# Substitutions in a minibinder against a DUF2288 protein

The target is a DUF2288 domain-containing protein from Gammaproteobacteria.

Target sequence: MTIRTDKENTVSLTDKLNLETARIHWREIERFFAAGKAIFVAPSLDLIAVATVLHEDNAAQLRTWMETSQVNAVTDDQAKEFAETDAELWALVLAPWVLVQPATPA

Starting binder sequence: QSVLELFEAAHRAETAEERLRYLREILERYRENRGDYIGRLVLITAALYLKMLAREDPEAAEEYRELRREIREALQ

Every structure and binding outcome described here comes from computational prediction, not from measurement.

## Candidate 1: E8P

What happens when proline replaces E8 in the binder's first helix? The candidate ranks far worse than its parent sequence, the best design so far. E8 rests against target P96, but with proline the binder has no reliably predicted placement. Proline lacks the backbone NH needed for helical hydrogen bonding, so it may distort the helix.

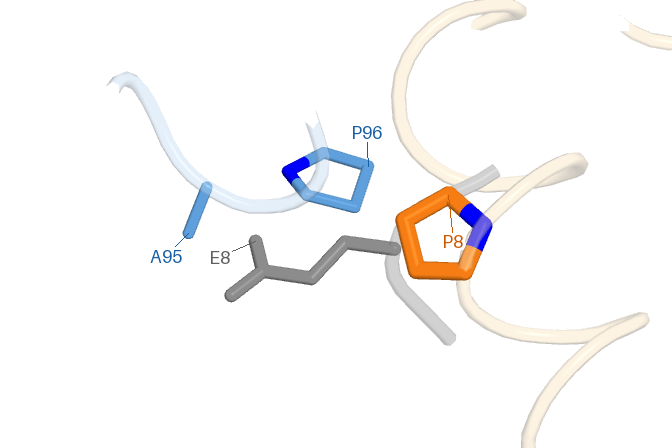
E8P beside target A95 and P96, with the old side chain in gray, the new one in orange and target residues in blue. Only one of the repeated predictions is pictured each time, with dashes for its possible hydrogen bonds; the text counts only contacts that most of the models share.

## Candidate 2: F7Q

How does glutamine fare in place of the neighboring F7? The substitution is predicted to be harmless but brings no gain, so the parent sequence stays. Q7 still touches target P96 and forms a hydrogen bond to target W97, while binder T45 loses its own bond to W97. The two changes may cancel.

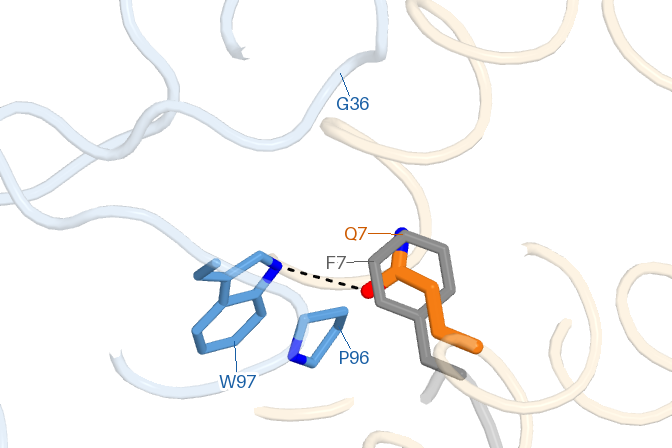
F7Q with target G36, P96 and W97.

## Candidate 3: R72L

Does it matter if R72, in the binder's fourth helix, becomes leucine? The change is expected to hurt. Neither side chain touches the target consistently. Binder D36 no longer sits near the like charge of target D57, which should if anything be favorable, so the contacts do not explain the result.

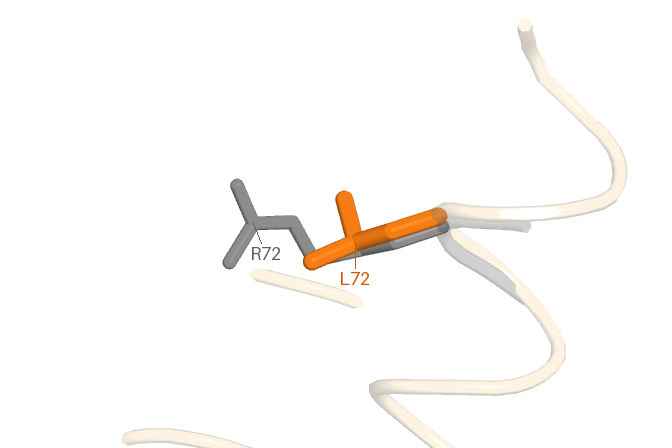
R72L, with no target residue near enough to be drawn.

## Candidate 4: L41D

What does aspartate do in place of L41 in the binder's third helix? It is predicted to be very harmful. Leucine nestles among target I39, L62, M66, N72 and W97, whereas the variant yields no dependable complex. The likely cause is the cost of burying a charge in this largely hydrophobic patch.

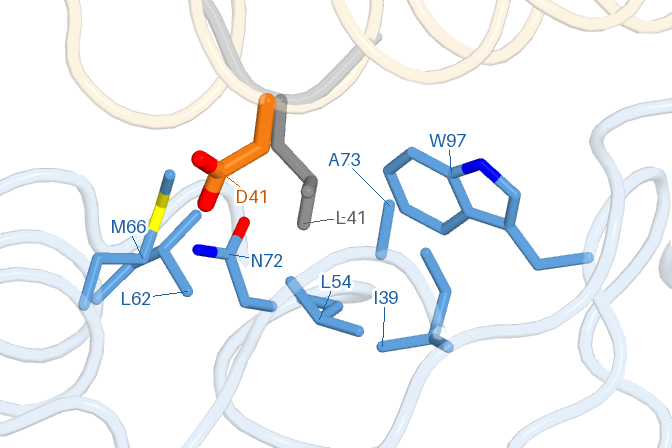
L41D laid onto the parent sequence's pose, with target I39, L54, L62, M66, N72, A73 and W97.

## Candidate 5: I44Q

One turn along that helix, what follows from changing I44 to glutamine? The modelled interface improves, and I44Q enters the parent sequence. Isoleucine simply leans on target A73, while glutamine hydrogen-bonds to the backbone of this strand residue, which plausibly explains the gain. Elsewhere, binder Y37 gains a hydrogen bond to target E67, and binder R40 and L48 reach target M66 and F33, respectively. Binder I38 loses touch with target A59.

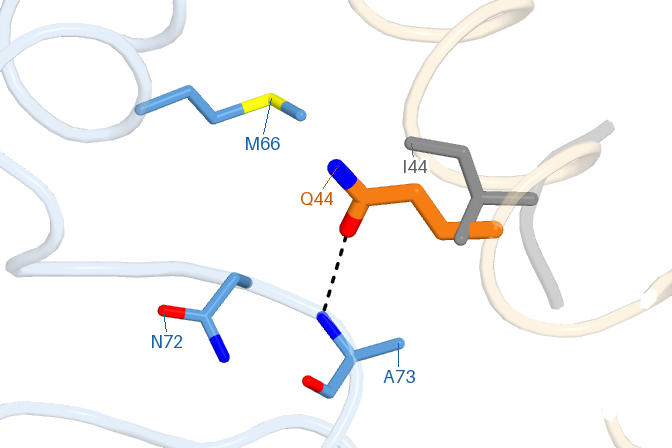
I44Q with target M66, N72 and A73.

## Candidate 6: E8F

How does phenylalanine compare with glutamate at binder position 8? It ranks far worse. The ring touches target A95 as well as P96, and binder L41 and T45 also gain contacts, so the contacts offer no clear explanation. Touching more of the target does not guarantee a better prediction.

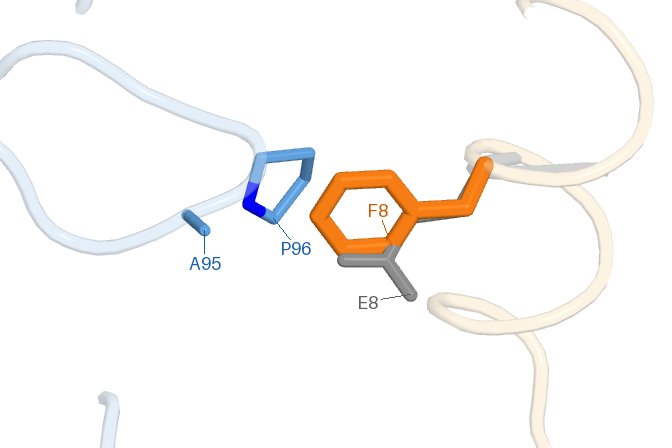
E8F with target A95 and P96.

## Candidate 7: Y49N

What if Y49, in the binder's third helix, shrinks to asparagine? The ranking is essentially unchanged, and tyrosine stays. N49 keeps the contact with target A35 and hydrogen-bonds to its backbone, while binder H11 gives up its bond to that same backbone. This exchange, along with other packing gains and losses, appears to balance out.

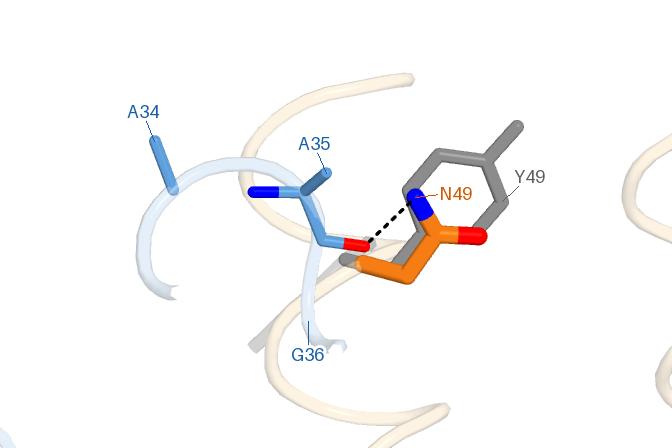
Y49N with target A34, A35 and G36.

## Candidate 8: Y37D

What is the effect of aspartate at binder Y37, early in the third helix? The modelled interface deteriorates sharply. Tyrosine lies across L62, R63 and M66 of a target helix and hydrogen-bonds to its E67, but the variant cannot be placed with confidence. Aspartate is probably too short to cover this surface and may repel E67.

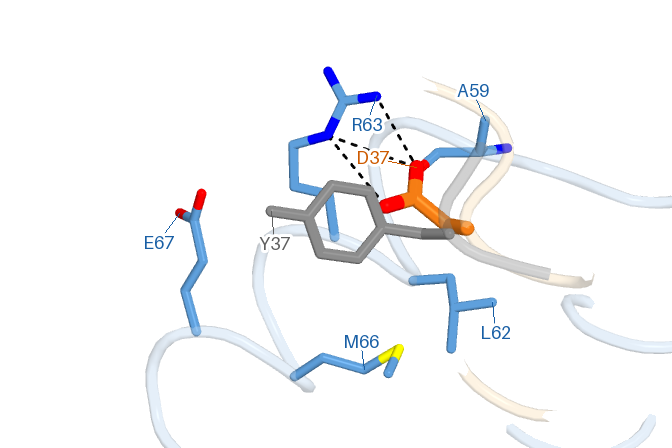
Y37D with target A59, L62, R63, M66 and E67.

## Candidate 9: T45V

How does valine, similar in shape, compare with T45 in the binder's third helix? It ranks worse. Contacts with target G36 and A73 persist, but the hydrogen bond to target W97 disappears with the hydroxyl group. One reading is that this site is less suited to a wholly nonpolar side chain.

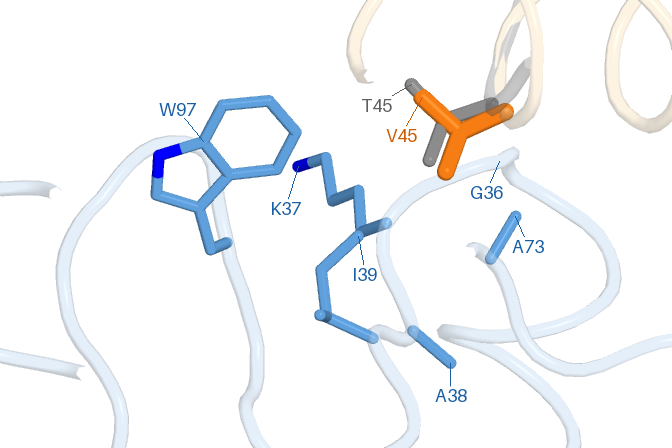
T45V with target G36 through I39, A73 and W97.

## Candidate 10: T45I

And what about isoleucine at the same position? T45I is expected to hurt badly. Where threonine fits against target G36, A73 and W97, isoleucine leaves the binder without a trustworthy binding arrangement. A bulkier nonpolar side chain that branches next to the backbone may be hard to accommodate here.

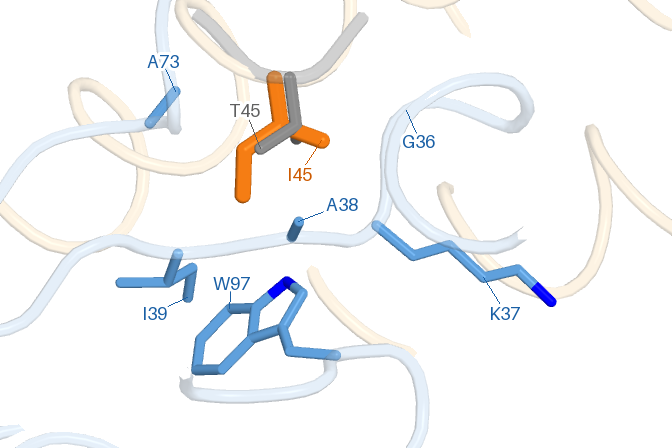
T45I with target G36 through I39, A73 and W97.

## Candidate 11: L48R

What comes of replacing L48, further along the binder's third helix, with arginine? The substitution is predicted to be helpful, and the parent sequence becomes I44Q/L48R. Leucine touches only target F33. Arginine keeps that contact, adds target A34 and G36, and forms a salt bridge with target D76, while binder M52 gains contact with target A35. Arginine's long hydrocarbon stem and charged tip seem to suit a nonpolar patch bordered by an acid.

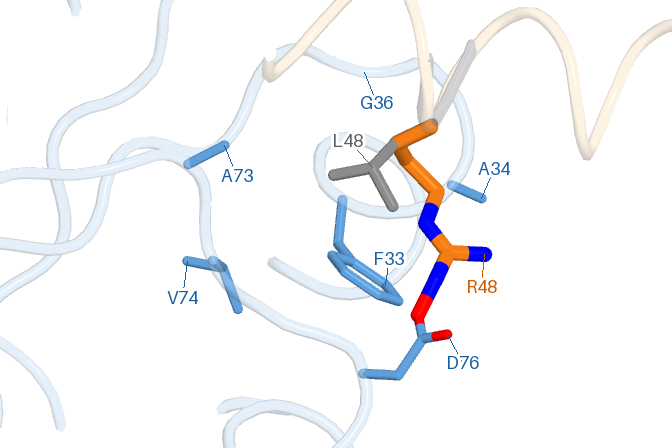
L48R with target F33, A34, G36, A73, V74 and D76.

## Candidate 12: Y49V

How does binder position 49 respond to valine? The candidate ranks far worse. V49 touches target G36 in place of A35, and binder T45 loses its hydrogen bond to target W97. Tyrosine and asparagine both reach A35, which suggests that this contact matters more than an aromatic ring does.

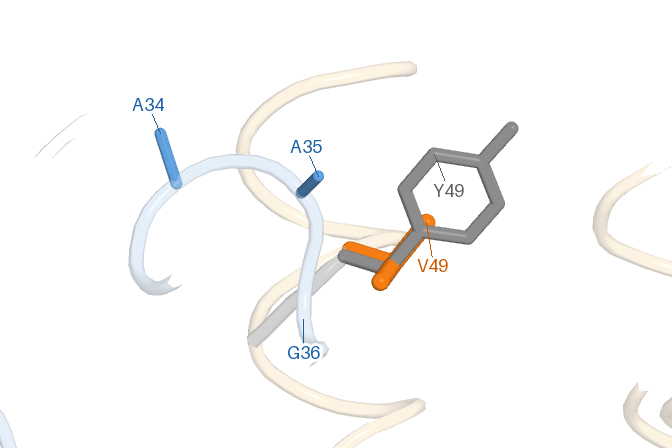
Y49V with target A34, A35 and G36.

## Candidate 13: T45N

What does asparagine do in place of binder T45? The modelled interface improves greatly, making I44Q/T45N/L48R the parent sequence. In the preceding parent, threonine hydrogen-bonds to target W97 and the backbone of target G36. Asparagine sits against G36, A73 and W97 with neither bond, and binder F7, I38 and L41 each lose a contact, so the contacts do not account for the gain. Taken with valine and isoleucine, the result suggests a preference for a compact polar side chain.

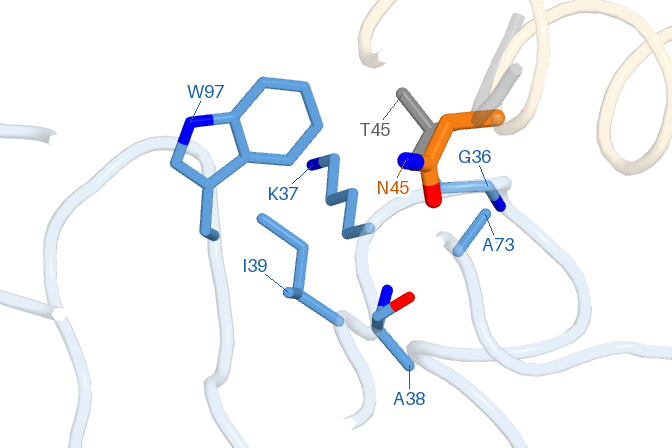
T45N with target G36 through I39, A73 and W97.

## Candidate 14: R68L

Does leucine at R68, in the binder's fourth helix, make a difference? It ranks about the same and is not carried forward. Arginine only grazes target D76, and leucine makes no lasting contact. With binder R48 already paired to D76, there may be little to lose.

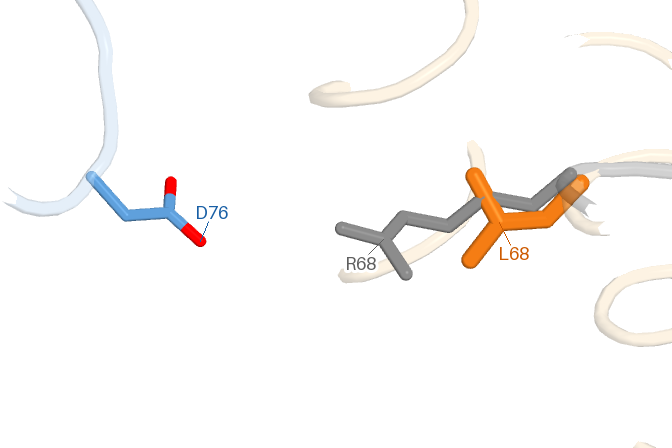
R68L with target D76.

## Candidate 15: I38L

What happens when I38, in the binder's third helix, becomes its isomer leucine? The modelled interface holds steady, and isoleucine remains. L38 keeps the contact with target L62 but loses target D57, while binder Q44 picks up target N72. The exact branching at position 38 seems unimportant.

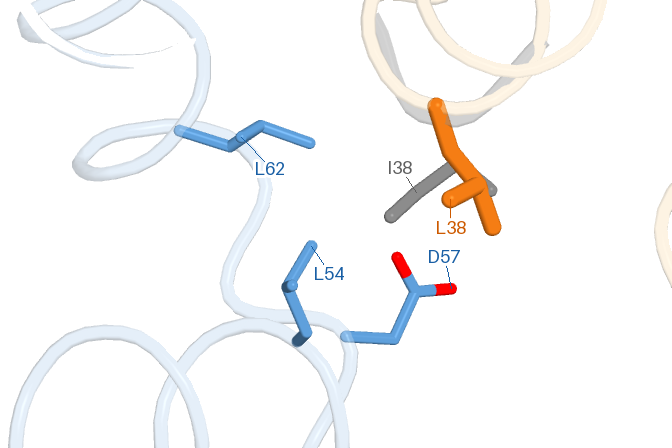
I38L with target L54, D57 and L62.

## Candidate 16: I38Y

How does the much larger tyrosine fare there? I38Y is expected neither to help nor to hurt, and is not kept. The ring retains target L62, trades target D57 for L54 and W97, and hydrogen-bonds to W97. Binder L41 meanwhile loses its contact with L62, perhaps offsetting these additions.

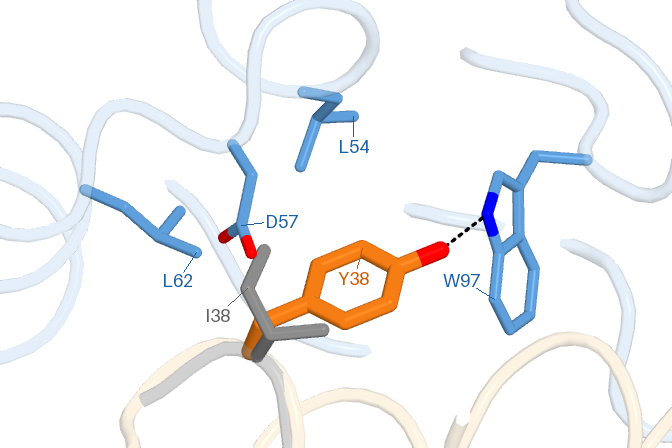
I38Y with target L54, D57, L62 and W97.

## Candidate 17: R48I

What if binder R48 gives way to isoleucine? The substitution is predicted to be harmless, though without benefit, so arginine stays. I48 still touches target F33 but loses target G36 and the salt bridge to target D76. Binder R68 now pairs with D76, which may compensate.

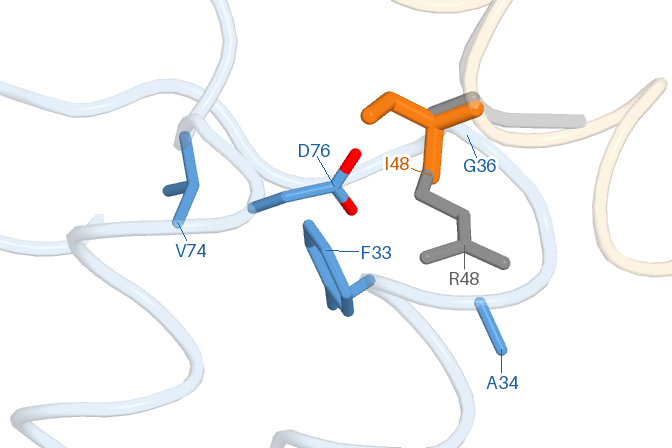
R48I with target F33, A34, G36, V74 and D76.

## Candidate 18: L4E

What does glutamate do in place of L4 in the binder's first helix? The candidate ranks about level with the parent sequence, which is retained. Leucine lies against target P96 and W97. Glutamate keeps only W97 and approaches the like charge of target D57, while binder F7 gains contact with target G36. A position so near the chain's end may have room to adjust.

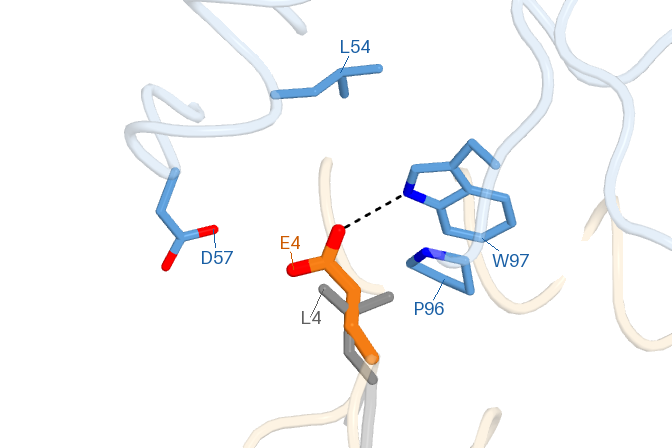
L4E with target L54, D57, P96 and W97.

## What this target wants from a binder

The best design overall is candidate 13, which carries I44Q/T45N/L48R and ranks far better than the start.

Final binder sequence: QSVLELFEAAHRAETAEERLRYLREILERYRENRGDYIGRLVLQNAARYLKMLAREDPEAAEEYRELRREIREALQ

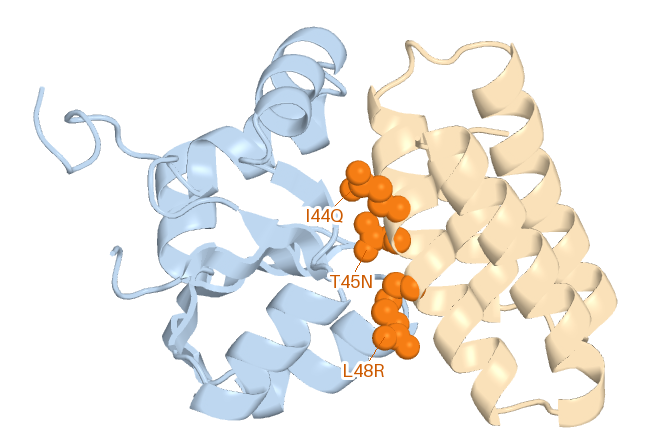
The final complex, with the target in pale blue, the binder in pale orange and the side chains that differ from the start as orange spheres.

The predictions favor an interface carried by the binder's third helix. Its hydrophobic center is L41, set against target I39, L62, M66 and N72. Beside it, aromatic Y37 covers the target helix and hydrogen-bonds to target E67. Aspartate at either binder position is strongly disfavored.

Further along the helix, the predictions favor polar side chains: glutamine at 44 to bond with the backbone of target A73, and asparagine at 45 against target G36, A73 and W97. Arginine at 48 both touches target F33 and pairs with target D76, as binder K51 also does with D76 in the final model. Isoleucine at 48 ranks similarly, with binder R68 supplying a salt bridge. Position 49 accepts tyrosine or asparagine, both of which reach target A35.

Binder positions 4, 7, 38 and 68 tolerate the substitutions tried, each made singly. The predictions argue against valine or isoleucine at 45, valine at 49, and proline or phenylalanine at 8. They also disfavor leucine at binder position 72, even though it has no consistent contact with the target.